# Nanobody variants against the chloroplast ATP synthase epsilon chain

The site on the chloroplastic ATP synthase epsilon chain of Chara vulgaris poses a problem of mixed chemistry. Its largely helical surface sets leucine, phenylalanine and methionine side chains among glutamines, a serine and charged residues. A nanobody has to cover the nonpolar patches while leaving the polar groups either paired or open to water.

Target sequence: MTLNLRIMAPNRIVWNSQTEQIILSTNSGQIGVLKDHTPLLTALDIGVIKIRIDSKWTTMALMGGFAMIDSNQVTILVNEAEEGNQIDLKNAQENFQLTQQSLLQAKSKKQIIEAKLAFKRAKARLEAISMIS

Starting nanobody: AVQLQASGGGFVQPGGSLRLSCAASGFIASLFDMGWFRQAPGKEREFVSYITGLGGTTYYEDSVKGRFTISRDNSKNTVYLQMNSLRAEDTATYYCAAQFPGLEPPLYGEMDYWGQGTQVTVSS

Backbone model:
Amino acid sequence: MTLNLRIMAPNRIVWNSQTEQIILSTNSGQIGVLKDHTPLLTALDIGVIKIRIDSKWTTMALMGGFAMIDSNQVTILVNEAEEGNQIDLKNAQENFQLTQQSLLQAKSKKQIIEAKLAFKRAKARLEAISMIS
Amino acid sequence: AVQLQASGGGFVQPGGSLRLSCAASGFIASLFDMGWFRQAPGKEREFVSYITGLGGTTYYEDSVKGRFTISRDNSKNTVYLQMNSLRAEDTATYYCAAQFPGLEPPLYGEMDYWGQGTQVTVSS
């Protein structure tokens, strides 16, 4: 285990551990982080983070934020975060389907922007709970 | 851990049938796009069939349409490929793979999880 990961929300530390690997969702795509990754500061898209410890993966939903990687230290600042096991599966499935349907039906530029954000949030939450540890 | 366990391969004569199974663990398979790919010796891996999560829409490579059927059993967290009217050119190692769905269909080389292969050999 070769990375030190800290995920923080405004009023709490969400996650603090040593990790083997992290997969981040950025605005330009997914980034895999292993030990000795080059320094990086990036914005995070609404999506999931995948964290590998002892060959087991944990998936969390992150509602945007920033990641700073340097010298095997990974600091993530987020507005909201949810661990998969804290999410109600039925509500997540329903919200995913509703937001997907709303996005397919959206016509105005404002409706499309709002529907994309709602879908991204719903997708991140459903993906996080879909992983069984 | 996430695992995709493919099984059901074997030796069969042309015109015969096989049913492949892909048992998933570590995730809720019914929420994922899942599919089958195959690779014959000396060739690139190619798409065979795909079933989407939640909607259950199926897709097939042209050479297998009408002969192969992909299906899902959510109670067993398992995806199946029923292969009928098998031909020698279907001989390959068959892999199952999974991806969490997005707004667009994934590029087939971008599947998140891959299983071990199961060998299918069709010989006259």

All structures here are computed, and every effect on binding is a judgment drawn from a predicted interface, with nothing measured. Residues are numbered sequentially along each chain, without an antibody numbering scheme. Each round mutates the current lead, meaning the best design up to that point.

1. The computed binding call for G26Q/L54T/D112Y is a large loss. In the starting binder, Gly26 in CDR1 shares a backbone hydrogen bond with target Ile132, Leu54 in CDR2 rests against target Phe96, and Asp112 in CDR3 has no consistent partner. The variant cannot be placed reliably on the target. Glutamine may disturb the CDR1 backbone, and threonine offers a phenyl ring less nonpolar surface, but the effects cannot be separated. The starting design remains the current lead.

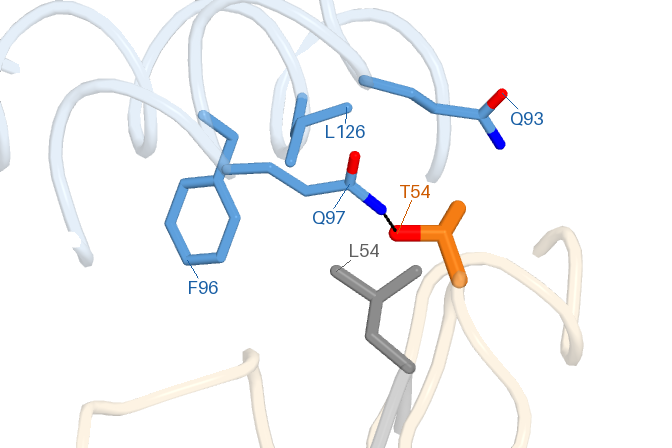
L54T near target Gln93, Phe96, Gln97 and Leu126, with the old side chain gray, the new one orange and target residues blue. Dashes in these pictures mark polar contacts in a single prediction; the description keeps to bonds found in a majority of the models.

2. With F32W/L103V under evaluation, the result is a much tighter predicted binder than the current lead. Binder Phe32 lies against target Met131; tryptophan keeps that contact and adds a hydrogen bond to target Ser130, a pairing that suits a broad ring with an NH donor. In CDR3, binder Leu103 meets target Leu103 and Phe119, and valine touches both as well as target Leu104. This round alone cannot divide the credit. Both mutations are carried forward.

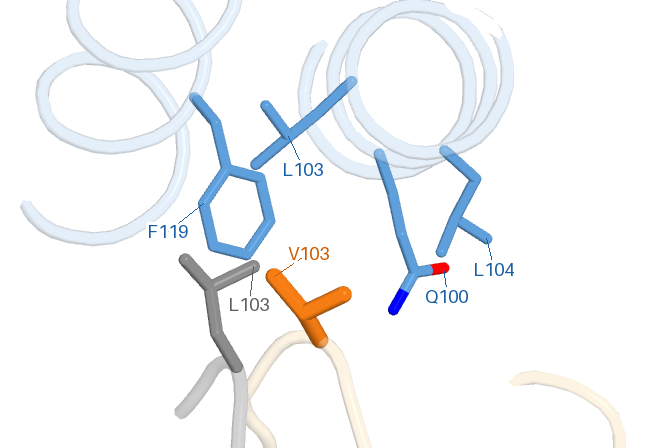
Binder mutation L103V beside target Gln100, Leu103, Leu104 and Phe119.

3. Consider G26W/P101V/Y113W, which is predicted to worsen binding greatly. In the current lead, Gly26 bonds to the backbone of target Ile132, Pro101 sits against target Phe96, and Tyr113 only grazes target Lys50 and Met131. No dependable pose emerges for the variant. Replacing a glycine and a proline changes the backbone preferences of both loops, which may be the cause. The set is dropped.

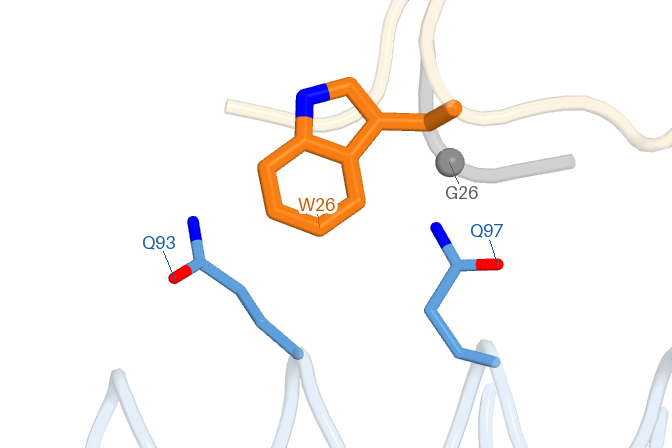
G26W with target Gln93 and Gln97, the old binder overlaid on the new pose.

4. The modelled effect of L31I/F100N/G102Y on binding is severely detrimental. Binder Leu31 ordinarily nestles among target Leu89, Gln93, Leu126 and Ser130. Binder Phe100 covers target Lys123, Leu126 and Glu127, and the backbone of binder Gly102 hydrogen-bonds to target Gln100. The variant's placement is uncertain. Altered branching at 31, loss of the ring at 100 and added bulk at 102 could each contribute, and none is kept.

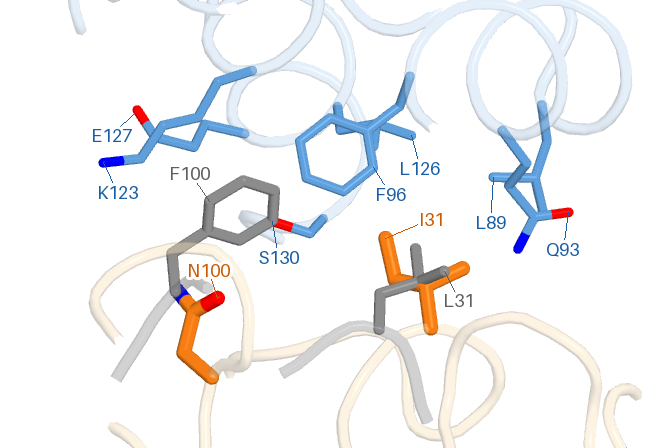
L31I/F100N among target Leu89, Gln93, Phe96, Lys123, Leu126, Glu127 and Ser130.

5. Computed for V103L: essentially unaltered binding. The restored leucine still meets target Leu103 and Phe119, though it gives up target Leu104, and the bond from binder Gly102 to target Gln100 disappears. Either aliphatic side chain apparently serves this nonpolar patch. Because this variant is the starting design with F32W alone, it also assigns most of the round 2 gain to the tryptophan. The current lead keeps Val103.

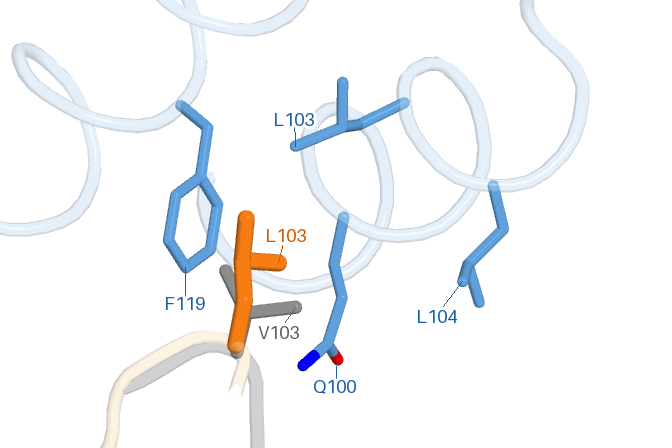
Binder mutation V103L beside target Gln100, Leu103, Leu104 and Phe119.

6. G26W, when placed alone in the current lead, shifts predicted binding very unfavorably. Binder Gly26 pairs its main chain with that of target Ile132, whereas the tryptophan variant finds no trustworthy pose. Glycine probably allows a backbone shape or a close approach that a large side chain prevents. This mutation could by itself account for round 3, although that does not clear its companions there. Gly26 stays.

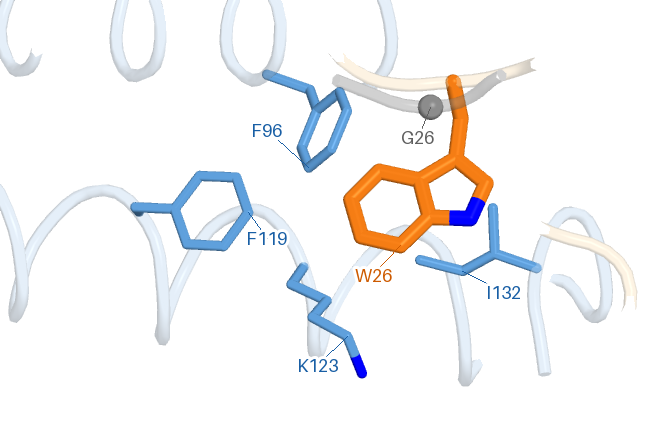
G26W with target Phe96, Phe119, Lys123 and Ile132, the old binder overlaid on the new pose.

7. For G26W/F27H/L31S, the predicted binding call is a large loss. Besides Gly26, this set replaces binder Phe27, which leans on target Met131, and binder Leu31, which spans target Leu89, Gln93, Leu126 and Ser130. The resulting complex is too uncertain to read. Histidine and serine are more polar than the residues they replace, but G26W is already damaging alone, so little can be concluded about them. The current lead stands.

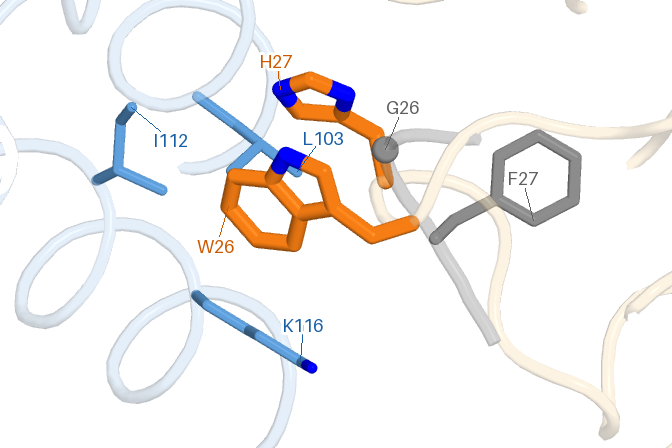
G26W/F27H with target Leu103, Ile112 and Lys116, the old binder overlaid on the new pose.

8. The mutation under evaluation is S30Y, and the result is a tighter predicted binder than the current lead. Binder Ser30 has no lasting contact, while tyrosine hydrogen-bonds to target Gln93. The longer side chain presumably carries a hydroxyl to an amide that serine cannot reach. Binder Leu54 also gains contact with target Gln97. S30Y joins F32W/L103V in the current lead.

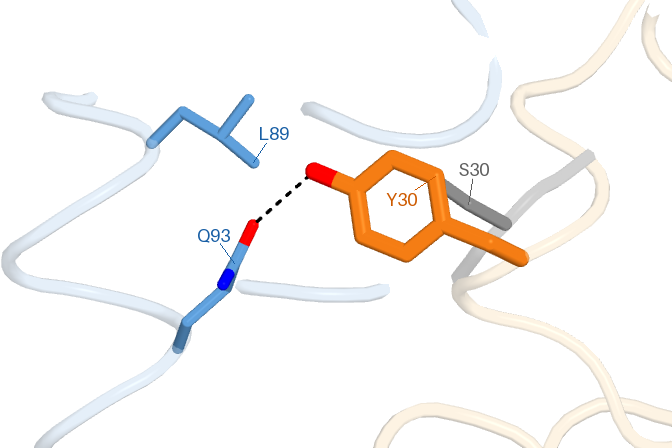
S30Y beside target Leu89 and Gln93.

9. Consider W32Y/V103L/P106G, which is expected to worsen binding. Tyrosine at binder position 32 keeps the hydrogen bond to target Ser130 but rests on that serine instead of target Met131. Binder Leu103 retains valine's partners and adds target Gln100, and binder position 106 has no steady contact in either form. Binder Tyr113 loses the hydrogen bond it makes to target Lys50 in the current lead. Given round 5, V103L is the least likely cause. The set is not adopted.

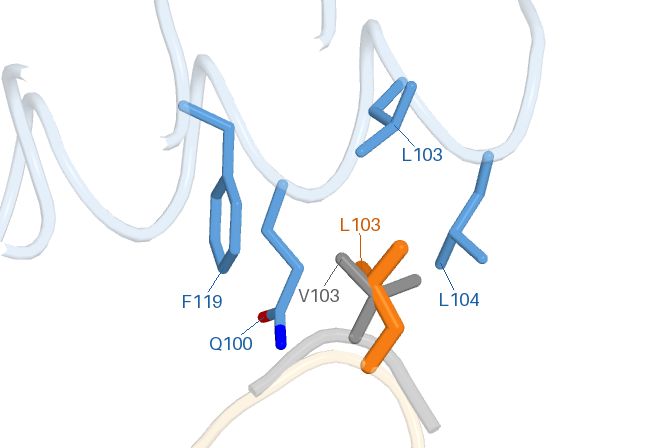
Binder mutation V103L with target Gln100, Leu103, Leu104 and Phe119.

10. The predicted effect of W32E on binding is strongly detrimental. Binder Trp32 bonds to target Ser130 and covers target Met131, and with glutamate there the binder has no reliable placement. A carboxylate is costly to remove from water and offers no aromatic face to a methionine, which plausibly explains the result. Trp32 is retained.

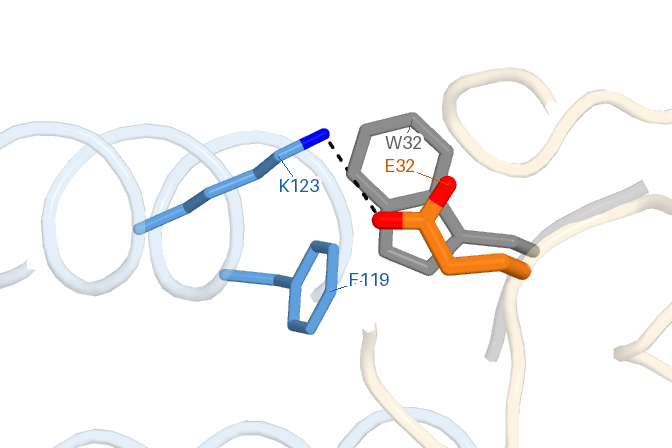
W32E with target Phe119 and Lys123, the old binder overlaid on the new pose.

11. Computed for G102L/V103L/Y113Q: much weaker binding. Where binder Gly102 makes a backbone hydrogen bond to target Gln100, leucine only brushes target Gln100, Phe119 and Lys123. Binder Leu103 still meets target Leu103 and Phe119, but binder Gln113 does not replace the tyrosine's bond to target Lys50. CDR1 suffers too, as Tyr30 loses target Gln93 and Trp32 loses target Met131. This suggests that CDR3 mutations can alter how the whole binder sits. None is carried forward.

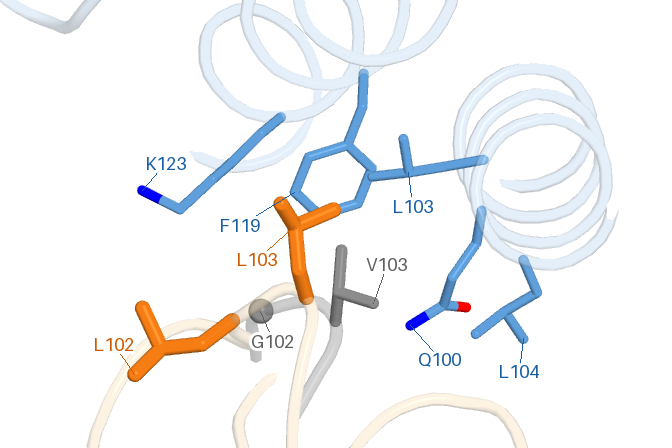
Binder mutations G102L/V103L near target Gln100, Leu103, Leu104, Phe119 and Lys123.

12. W32Y, placed alone in the current lead, shifts modelled binding unfavorably. As in round 9, tyrosine bonds to and lies against target Ser130 but leaves target Met131. The comparison at binder position 32 is instructive: phenylalanine supplies the methionine contact, tyrosine supplies the hydrogen bond, and glutamate gives no credible complex. Tryptophan probably does best because it supplies both interactions, and it stays.

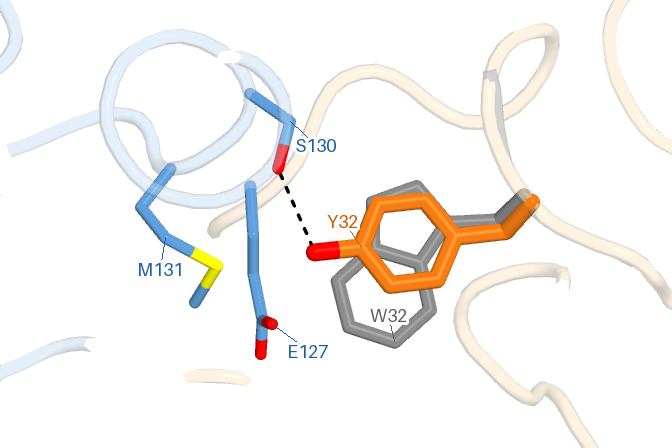
W32Y beside target Glu127, Ser130 and Met131.

13. The computed binding call for F100N/P101N is a heavy loss. In the current lead, Phe100 lies across target Lys123, Leu126 and Glu127, and Pro101 meets target Phe96. The variant settles into no convincing pose. Even lysine and glutamate have hydrocarbon stems that a ring can cover, so small amides are probably poor substitutes here. Both sets containing F100N fare badly, though neither isolates it. The current lead is unchanged.

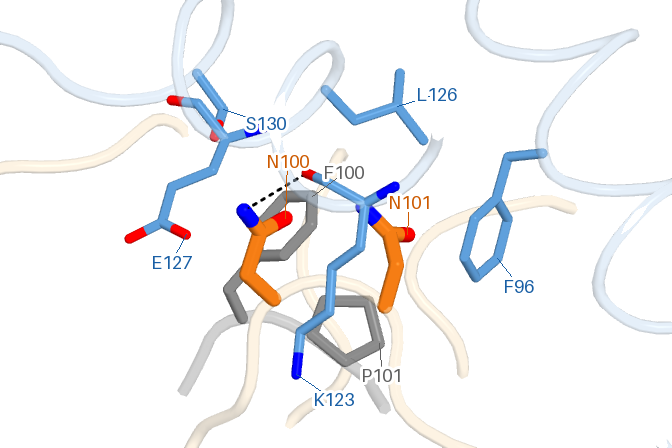
F100N/P101N near target Phe96, Lys123, Leu126, Glu127 and Ser130.

14. Evaluating A29F/G109R/E110R gives a tighter predicted binder than the current lead. None of these binder positions touches the target consistently, before or after. Elsewhere, binder Ile28 gains packing against target Leu89, Trp32 against target Ser130, and Tyr113 against target Met131, while binder Leu54 loses target Gln93 and Gln97. Direct contacts at the mutated sites do not explain the gain; a change in loop shape or the more positive charge may contribute. All three mutations are carried forward together.

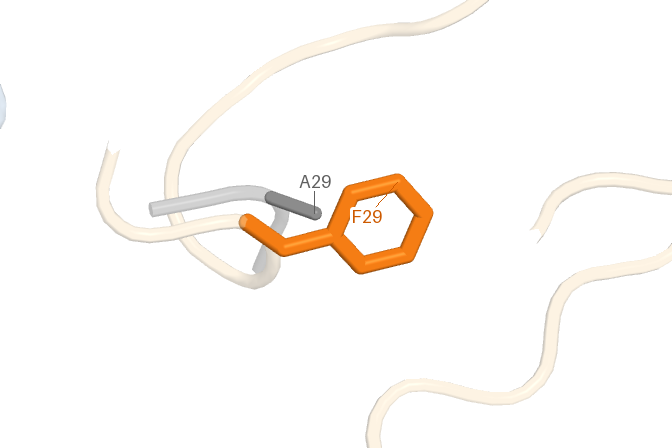
A29F, with no target residue close enough to be drawn.

15. Consider G26K/I28N/W32Y, which is predicted to worsen binding sharply. Binder Ile28 fits against target Leu89, Ser130 and Ile132, and its backbone bonds to that of the serine. With binder Gly26 and Trp32, it holds the target's C-terminal stretch, so this set alters several neighboring contacts at once. No reliable pose results. The loss exceeds that of W32Y alone in an earlier lead, which suggests that G26K, I28N or both add harm. The set is dropped.

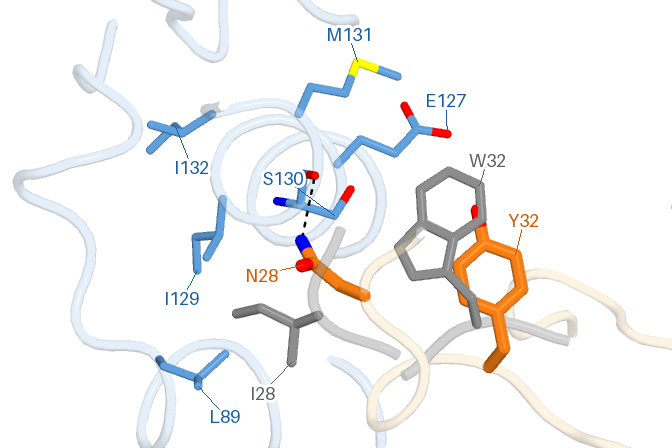
I28N/W32Y among target Leu89, Glu127, Ile129, Ser130, Met131 and Ile132.

16. The modelled effect of F100W/G102M/V103Q on binding is highly detrimental. In the current lead, these positions respectively cover the patch around target Leu126, bond to target Gln100, and meet target Leu103, Leu104 and Phe119. The variant cannot be positioned with confidence. Larger residues at binder positions 100 and 102 may crowd the interface, and glutamine brings an amide to a nonpolar patch, but no single cause is established. The current lead stands.

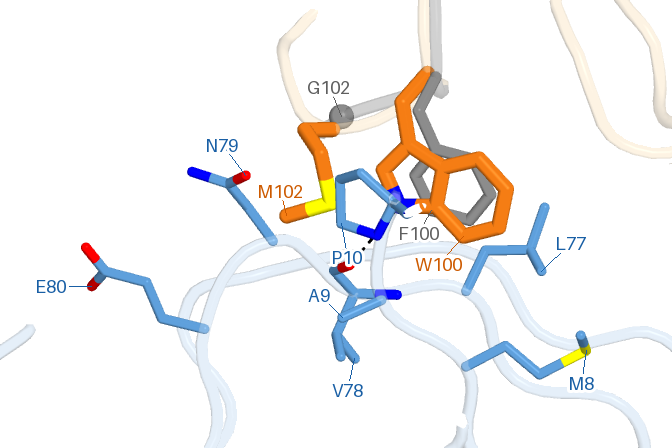
F100W/G102M with target Met8, Ala9, Pro10 and Leu77 through Glu80, the old binder overlaid on the new pose.

The best design overall is the round 14 variant, which carries A29F/S30Y/F32W/L103V/G109R/E110R. It is predicted to bind far better than the start, and its interface is modelled with confidence.

Final nanobody: AVQLQASGGGFVQPGGSLRLSCAASGFIFYLWDMGWFRQAPGKEREFVSYITGLGGTTYYEDSVKGRFTISRDNSKNTVYLQMNSLRAEDTATYYCAAQFPGVEPPLYRRMDYWGQGTQVTVSS

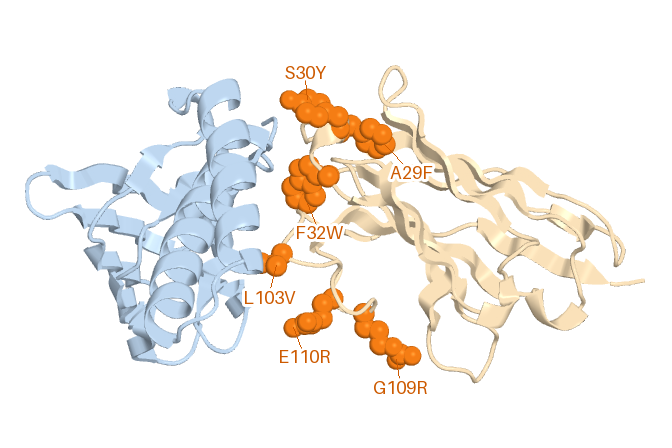
The final complex, with the target pale blue, the binder pale orange and side chains that differ from the start as orange spheres.

The predictions favor a binder whose CDR1 holds target Ser130, Met131 and Ile132. The clearest preferences are binder Trp32, which combines a hydrogen bond with methionine packing, Tyr30, which reaches target Gln93, and Gly26, which pairs with the target backbone. Nonpolar Phe27, Ile28 and Leu31 complete that binder loop, although none is tested alone.

Along the target's helices, the favored designs place binder Leu54 and Pro101 on target Phe96, binder Phe100 over target Leu126, and binder Gly102 beside target Gln100. Valine or leucine serves at binder position 103, and binder Tyr113 supplies a hydrogen bond to target Lys50. A29F/G109R/E110R is favored only as a set. The predictions argue most directly against a bulky residue at binder position 26 and against replacing Trp32, especially with an acid. From combined mutations, they also discourage large side chains at 102 and polar replacements for the binder's nonpolar contact residues.